# Fitting a nanobody to a charged helix and a neighboring strand

How can a binder cover nonpolar side chains, accommodate the charges beside them and satisfy polar backbone groups all at once? That is the problem at this site on an NADPH-dependent FMN reductase-like domain-containing protein from Bacteroidota. Every structure and binding outcome here comes from computation rather than experiment.

Target sequence: MKVEYYLTVSGSPHPDSANSRLLAALAALSPVATKSSFPVDHLPLFQPSLDQSPLSPSVIEWRRDWELARAVVISTPAYLDNLPGVLKNALDWLTTPGVAQDKPVLALTFCPHAPRGAHAMESLLWSLQALGTRVVAQLPCYQNEVSFDKNGDIEAGPEREILTEALRLLP

Starting nanobody (VHH): QLQLVESGGGLVQAGGSLRLSCTASGSPFYQGWFRQGPGKEREFVAVIRIDDGSTYYVDSVKGRFTISRDNAKNTLYLQMNSLKSEDTAVYYCAAVRSSGNLLRAYWGKGTRVTVSS

Co-folded model of the target and the binder:
Amino acid sequence: MKVEYYLTVSGSPHPDSANSRLLAALAALSPVATKSSFPVDHLPLFQPSLDQSPLSPSVIEWRRDWELARAVVISTPAYLDNLPGVLKNALDWLTTPGVAQDKPVLALTFCPHAPRGAHAMESLLWSLQALGTRVVAQLPCYQNEVSFDKNGDIEAGPEREILTEALRLLP
Amino acid sequence: QLQLVESGGGLVQAGGSLRLSCTASGSPFYQGWFRQGPGKEREFVAVIRIDDGSTYYVDSVKGRFTISRDNAKNTLYLQMNSLKSEDTAVYYCAAVRSSGNLLRAYWGKGTRVTVSS
Repeated sequence: MKVEYYLTVSGSPHPDSANSRLLAALAALSPVATKSSFPVDHLPLFQPSLDQSPLSPSVIEWRRDWELARAVVISTPAYLDNLPGVLKNALDWLTTPGVAQDKPVLALTFCPHAPRGAHAMESLLWSLQALGTRVVAQLPCYQNEVSFDKNGDIEAGPEREILTEALRLLP
Repeated sequence: QLQLVESGGGLVQAGGSLRLSCTASGSPFYQGWFRQGPGKEREFVAVIRIDDGSTYYVDSVKGRFTISRDNAKNTLYLQMNSLKSEDTAVYYCAAVRSSGNLLRAYWGKGTRVTVSS
């Protein structure tokens, strides 16, 4: 069965990271099936000279995930007030024309507290714009404002409502 | 930016009533009340969605608390009846608003409610 999905991408792909937890919880809120991306820290370092046949299998899978996704949801922390290097590297691998063009994207930062992550969001948006994606919404989310229940679902609160509304904006 | 100003907190005896107010300086699409008891995490109390008026309450306050809104005054209310010592908390107004494609949550400073036995 061919089922379109929302691709979730964590800028901190470790399963115990706050951003990975947020994205896992987002699946329960989503009206569309979700798929976690190939872990971005497993991609080779981007070099333009390597963007040719034969490609690494991980790059093939990464690009295929983006191509098949109905929309992409990115959640990232801020490292040194910017994107994690692994996330930036993953985005660099999408420079091939057509891979990310017009892809709907929901951009989230999930940092410990406000106003952390503002520059990381700006940097993310610059890269997404350069890739030709369509950013549907940007959400600065904060860990101290989100509670998870015993099942890992987001408890009632403004952040759950924001995420629910943002998901509704995706095609 | 959206500013939220709470009022109406105070000291009340168990079984009593209080009415909390929250005035917003903008046009949110969602507002709600949250509370944080001593040594506890912030917890959801009640929400209202402004475009359709639908409401939702945490089970522990159903039948005792009523959320409402005066759209002309841009003011959110929480009528709290049959108060219990467990309701002692700082009560926060929260709102969700969009500006272009930016979605953000806003929080008030809180108003303290103390229920004495």

Numbering is sequential along each chain, not by an antibody scheme. Each step mutates the parent sequence, meaning the best binder so far.

## Phe29Tyr + Leu102Val

Q: How does Phe29Tyr + Leu102Val fare?

A: The pair is computed to be strongly unfavorable and is dropped. In the parent sequence, Phe29 lies against target Glu165, and binder Leu102 covers target Gln138 and Pro140. Shorter valine may cover less of that strand, but the variant has no reliable modelled placement to confirm this.

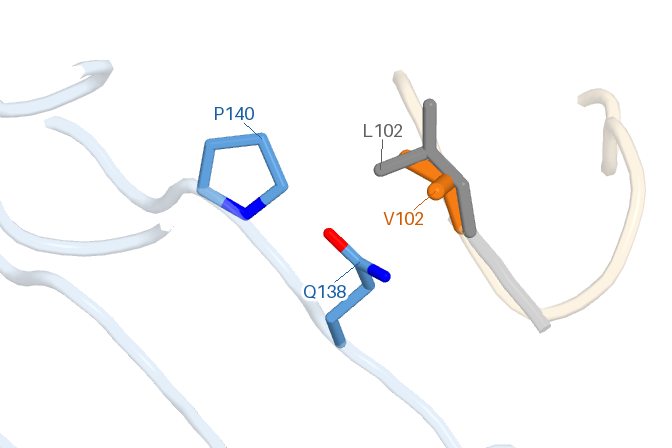
Leu102Val beside target Gln138 and Pro140, with the old side chain gray, the new one orange and target residues blue. Here and below, any dashes link polar atoms that lie close in one sampled model; the text counts only contacts that most of the models share.

## Phe29Asn + Val96Ile + Arg104Val

Q: What follows from Phe29Asn + Val96Ile + Arg104Val?

A: A much weaker binder is expected, so the parent sequence stays. Binder Val96 rests on target Pro158 and Ile162, while binder Arg104 only grazes the site. Isoleucine could crowd the helix, or losing the aromatic ring could matter; the new binding geometry is too uncertain to tell.

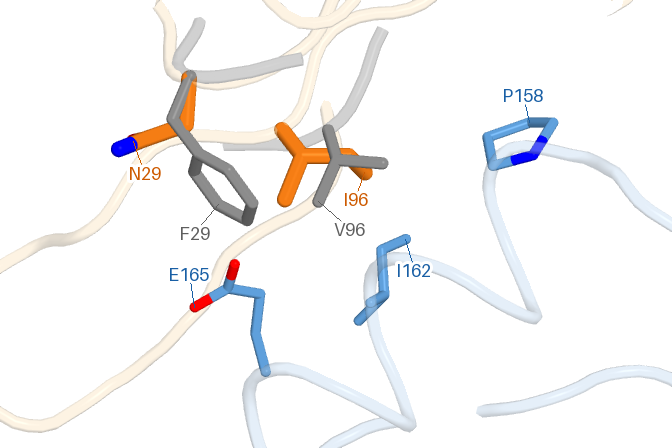
Val96Ile and Phe29Asn with target Pro158, Ile162 and Glu165.

## Phe29Ile + Ser98Lys

Q: What does Phe29Ile + Ser98Lys do?

A: It is computed to be unfavorable and is discarded. The binder loses its ring against target Glu165 and gains a charge at position 98, where serine had no consistent contact. No dependable complex emerges to explain the decline.

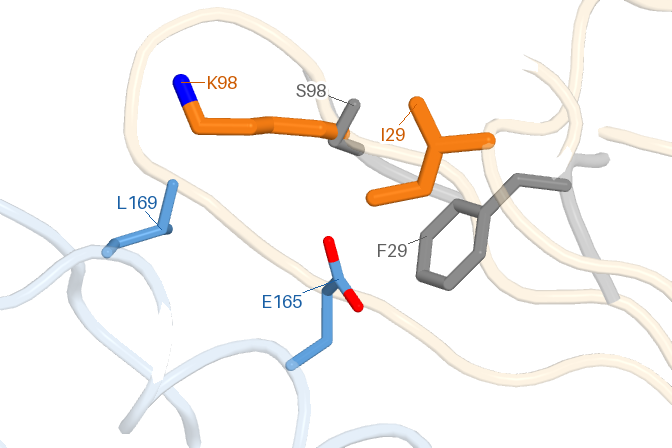
Phe29Ile and Ser98Lys with target Glu165 and Leu169.

## Val96Met + Asn101Phe

Q: How does Val96Met + Asn101Phe compare with the parent sequence?

A: It is expected to be a far weaker binder and is not kept. Binder Asn101 hydrogen-bonds to target Val135's backbone and to target Gln138, including a backbone-to-backbone bond. Phenylalanine lacks asparagine's polar amide, and methionine may crowd target Pro158 and Ile162. Both explanations are conjecture, since the variant cannot be placed confidently.

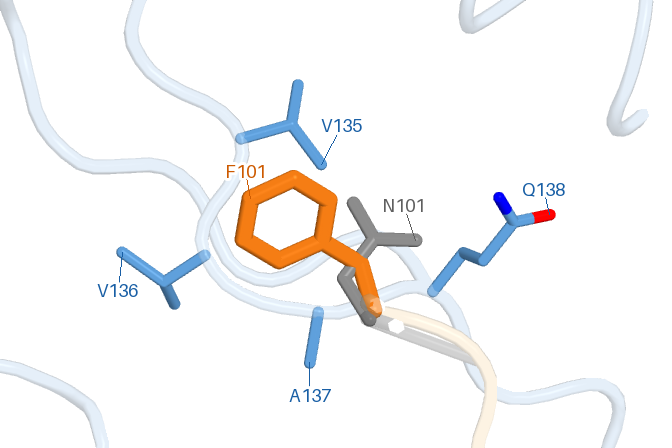
Asn101Phe with target Val135, Val136, Ala137 and Gln138.

## Tyr30Val + Ala105Tyr

Q: What follows from Tyr30Val + Ala105Tyr?

A: The pair is computed to be strongly favorable and enters the parent sequence. Binder Ala105 hardly reached the helix, whereas Tyr105 lies against target Pro158 and Ile162 and hydrogen-bonds to the proline's backbone. At binder position 30, valine keeps the contact with target Glu161 but gives up Pro158. Binder Val47 and Arg49 also settle against that glutamate.

Tyrosine plausibly suits this nonpolar patch by offering a broad ring along with hydrogen bonding, although neither mutation is tested alone.

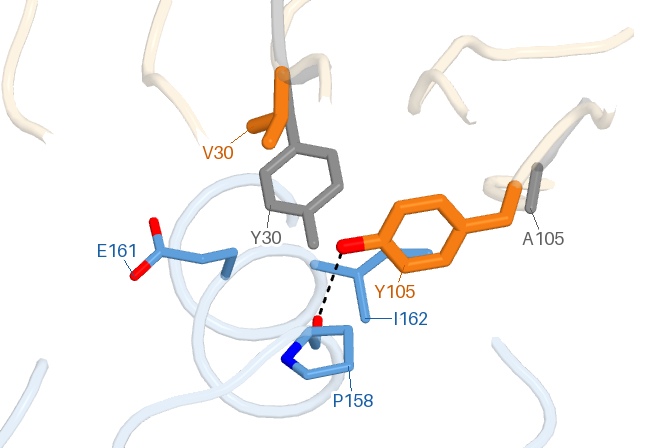
Ala105Tyr and Tyr30Val with target Pro158, Glu161 and Ile162, the old binder overlaid on the new pose.

## Phe29Leu + Asp51Ser

Q: How does Phe29Leu + Asp51Ser fare?

A: This variant is expected to be a much weaker binder and is set aside. Binder position 29 loses contact with target Glu165, and position 51 trades a salt bridge to target Arg168 for a hydrogen bond. Either loss could contribute, even though binder Asp52 takes up a salt bridge to that arginine.

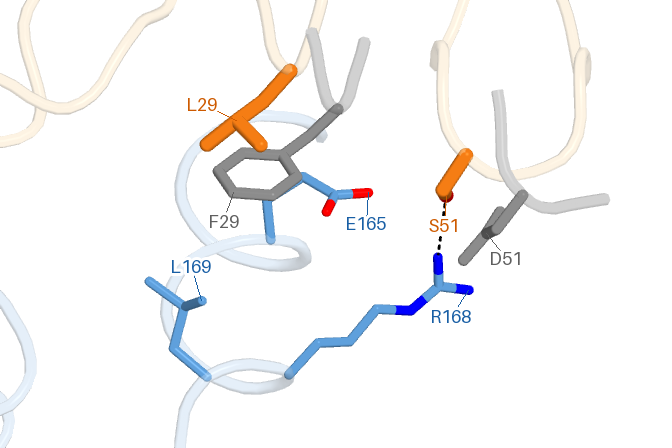
Asp51Ser and Phe29Leu with target Glu165, Arg168 and Leu169.

## Asp52Leu + Arg104Ile

Q: What is the effect of Asp52Leu + Arg104Ile?

A: Removing these charges is computed to be highly unfavorable, and the parent sequence stands. Binder Asp52 and Arg104 only brush target Arg168 and Ile162, respectively, yet the variant finds no convincing binding position. Such light contacts do not explain the result.

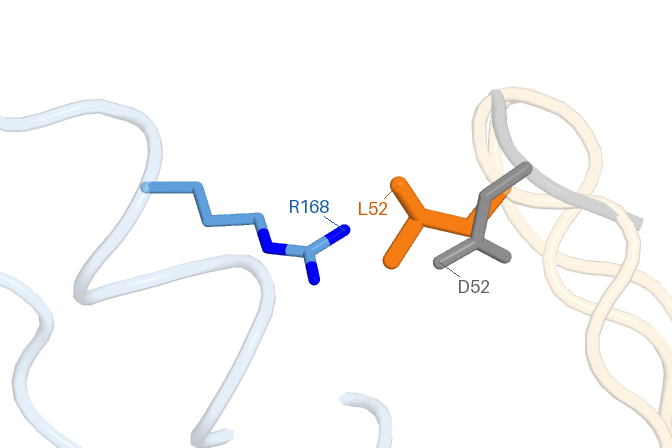
Asp52Leu near target Arg168, with the variant overlaid on the earlier design's pose.

## Arg49Lys + Tyr56Glu

Q: What does Arg49Lys + Tyr56Glu do?

A: A far weaker binder is expected, and both mutations are dropped. Binder Arg49 forms salt bridges with target Glu161 and Glu165; lysine loses both while staying near the like charge of target Arg168. At binder position 56, a ring against target Glu161 becomes an acid that pairs with target Arg160 but may repel Glu161. The binder shifts, perhaps reflecting poorer charge matching.

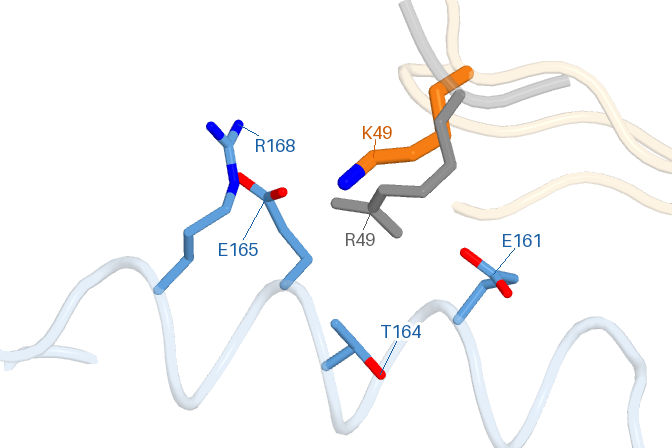
Arg49Lys with target Glu161, Thr164, Glu165 and Arg168.

## Ser98Arg + Asn101Gly

Q: How does Ser98Arg + Asn101Gly turn out?

A: It is computed to be strongly unfavorable and is discarded. Binder Ser98 skims target Leu169, and binder Asn101 hydrogen-bonds to target Gln138. Arginine may suit that leucine poorly, and flexible glycine may loosen the strand pairing, but no trustworthy structure shows either effect.

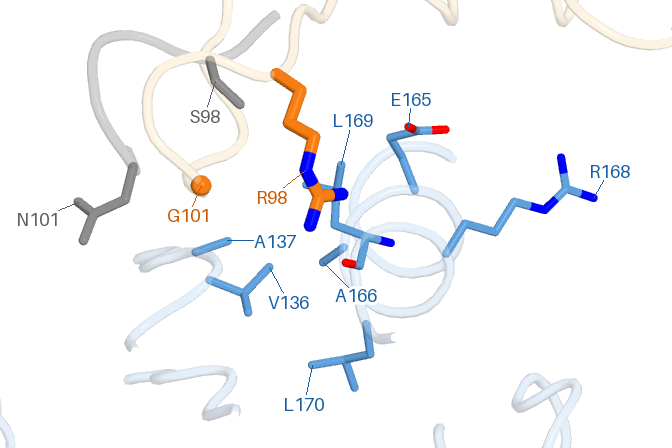
Asn101Gly and Ser98Arg near target Val136, Ala137, Arg168 and Leu169, with the variant overlaid on the earlier design's pose.

## Phe29Ala + Leu103Trp

Q: What comes of Phe29Ala + Leu103Trp?

A: The variant is expected to be a much weaker binder, leaving the parent sequence unchanged. Binder Leu103 pairs its backbone with target Gln138 and nestles among target Ile162, Ala166 and Leu169. Tryptophan may be too bulky there, though the new placement is unresolved and the binder also loses Phe29's ring.

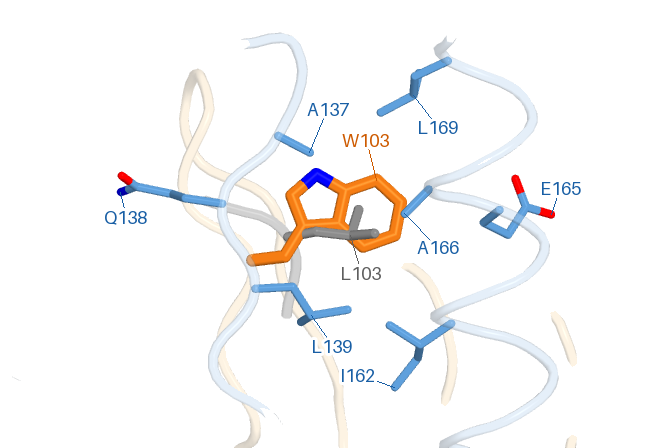
Leu103Trp with target Gln138, Leu139, Ile162, Ala166 and Leu169.

## Phe29Leu + Asp51Ser + Ser98Leu

Q: How does Phe29Leu + Asp51Ser + Ser98Leu fare?

A: It is expected to be a stronger binder and becomes the parent sequence. Binder Leu98 rests against target Leu169, which serine scarcely reached. Binder Leu29 contacts target Glu165, while binder Ser51 gives up the salt bridge to target Arg168.

The first two mutations were computed to be strongly unfavorable on the same parent sequence, so Ser98Leu makes the difference in this combination, probably through hydrophobic contact.

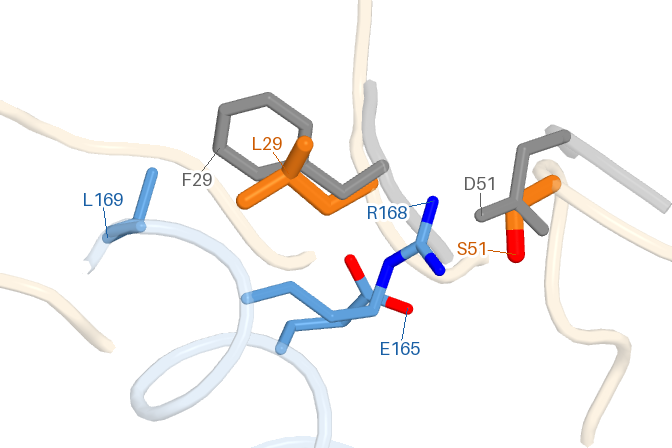
Phe29Leu and Asp51Ser with target Glu165, Arg168 and Leu169.

## Leu98Lys + Tyr105Ala

Q: What is the effect of Leu98Lys + Tyr105Ala?

A: The change is computed to be highly unfavorable and is not kept. It replaces the leucine facing target Leu169 with a charged residue and removes the ring covering target Pro158 and Ile162. Both losses plausibly matter, but they are not separated, and the resulting geometry is uncertain.

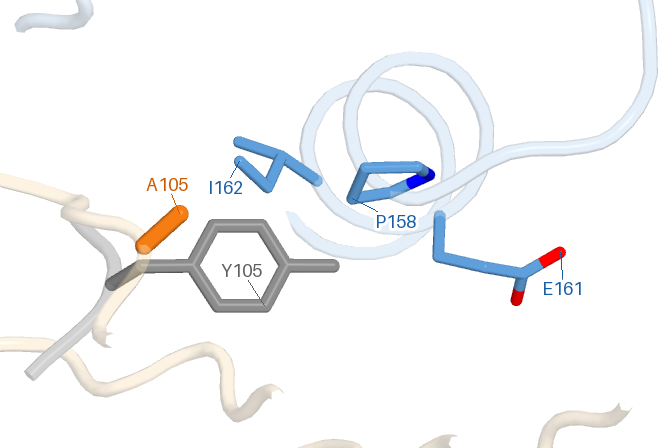
Tyr105Ala with target Pro158, Glu161 and Ile162.

## Gln31Met + Ile50Val

Q: What comes of Gln31Met + Ile50Val?

A: The pair is computed to be favorable and joins the parent sequence. Neither position touches the target consistently, before or after, so contacts do not explain the gain. An effect on the nanobody's own packing is possible.

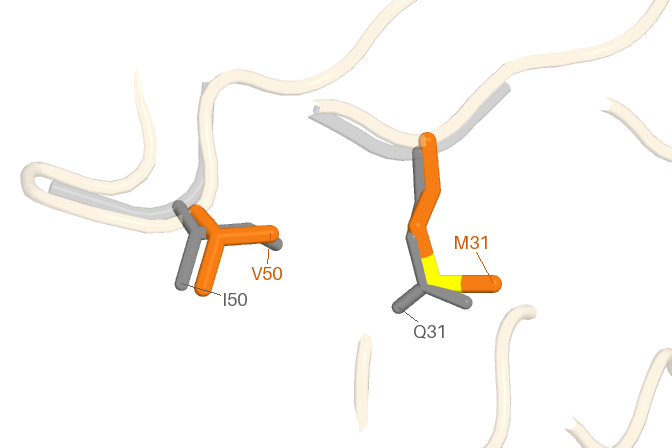
Gln31Met and Ile50Val, with no target residue close enough to draw.

## Val30Asn + Tyr56Gln

Q: How does Val30Asn + Tyr56Gln turn out?

A: A weaker binder is expected, so the parent sequence stays. Binder position 30 exchanges contact with target Glu161 for contact and a hydrogen bond with Glu165. Binder Tyr56 covers target Ala156, Arg160 and Glu161, whereas glutamine merely brushes the last. The lost coverage may outweigh the new bond.

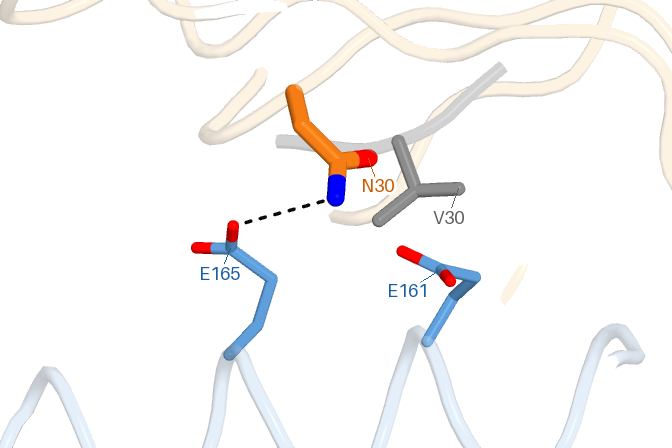
Val30Asn with target Glu161 and Glu165.

## Ser51Trp + Tyr56His + Asn101Tyr

Q: What does Ser51Trp + Tyr56His + Asn101Tyr do?

A: The trio is computed to be strongly unfavorable and is dropped. Binder Trp51 hydrogen-bonds to target Glu165 and lies against Arg168, both only grazed by serine. However, binder His56 retains only target Ala156, and binder Tyr101 keeps only the backbone pairing with target Gln138. These losses may exceed the gains.

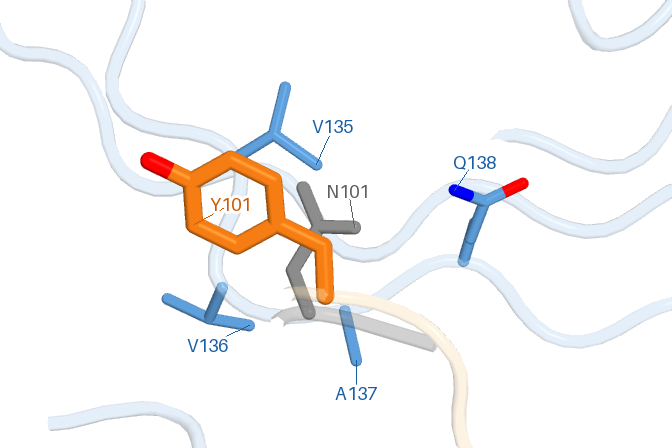
Asn101Tyr with target Val135, Val136, Ala137 and Gln138.

## What this target wants

The best design carries Phe29Leu + Tyr30Val + Gln31Met + Ile50Val + Asp51Ser + Ser98Leu + Ala105Tyr and is expected to be a far stronger binder than the start.

Its sequence: QLQLVESGGGLVQAGGSLRLSCTASGSPLVMGWFRQGPGKEREFVAVIRVSDGSTYYVDSVKGRFTISRDNAKNTLYLQMNSLKSEDTAVYYCAAVRLSGNLLRYYWGKGTRVTVSS

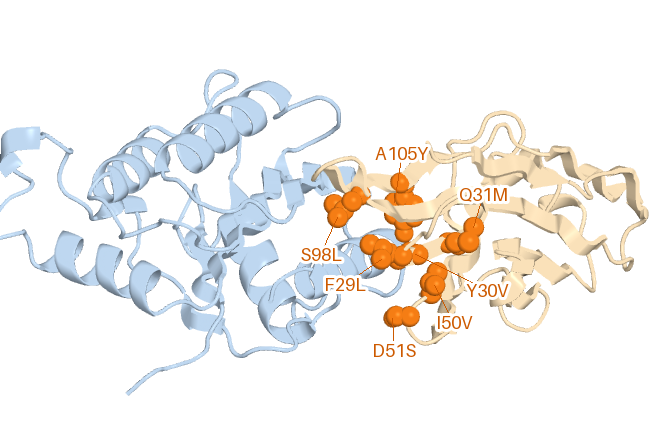
The whole final complex, with the target pale blue, the binder pale orange and side chains that differ from the start as orange spheres.

Along the target's strand, the predictions favor backbone pairing from binder Asn101 and Leu103 to target Gln138, with binder Leu102 covering target Pro140. On the nonpolar part of the helix, they favor binder Leu98 against target Leu169, a medium-sized aliphatic residue at binder position 103, and binder Tyr105 over target Pro158 and Ile162. On the charged part, they favor binder Arg49 pairing with target Glu161, with binder Val30 and Tyr56 lying against that same glutamate.

The predictions argue against a positive charge at binder position 98, extra bulk at 96 or 103, and replacing Arg49, Tyr56, Asn101 or Arg104. These cautions come from combined mutations, so each is tentative.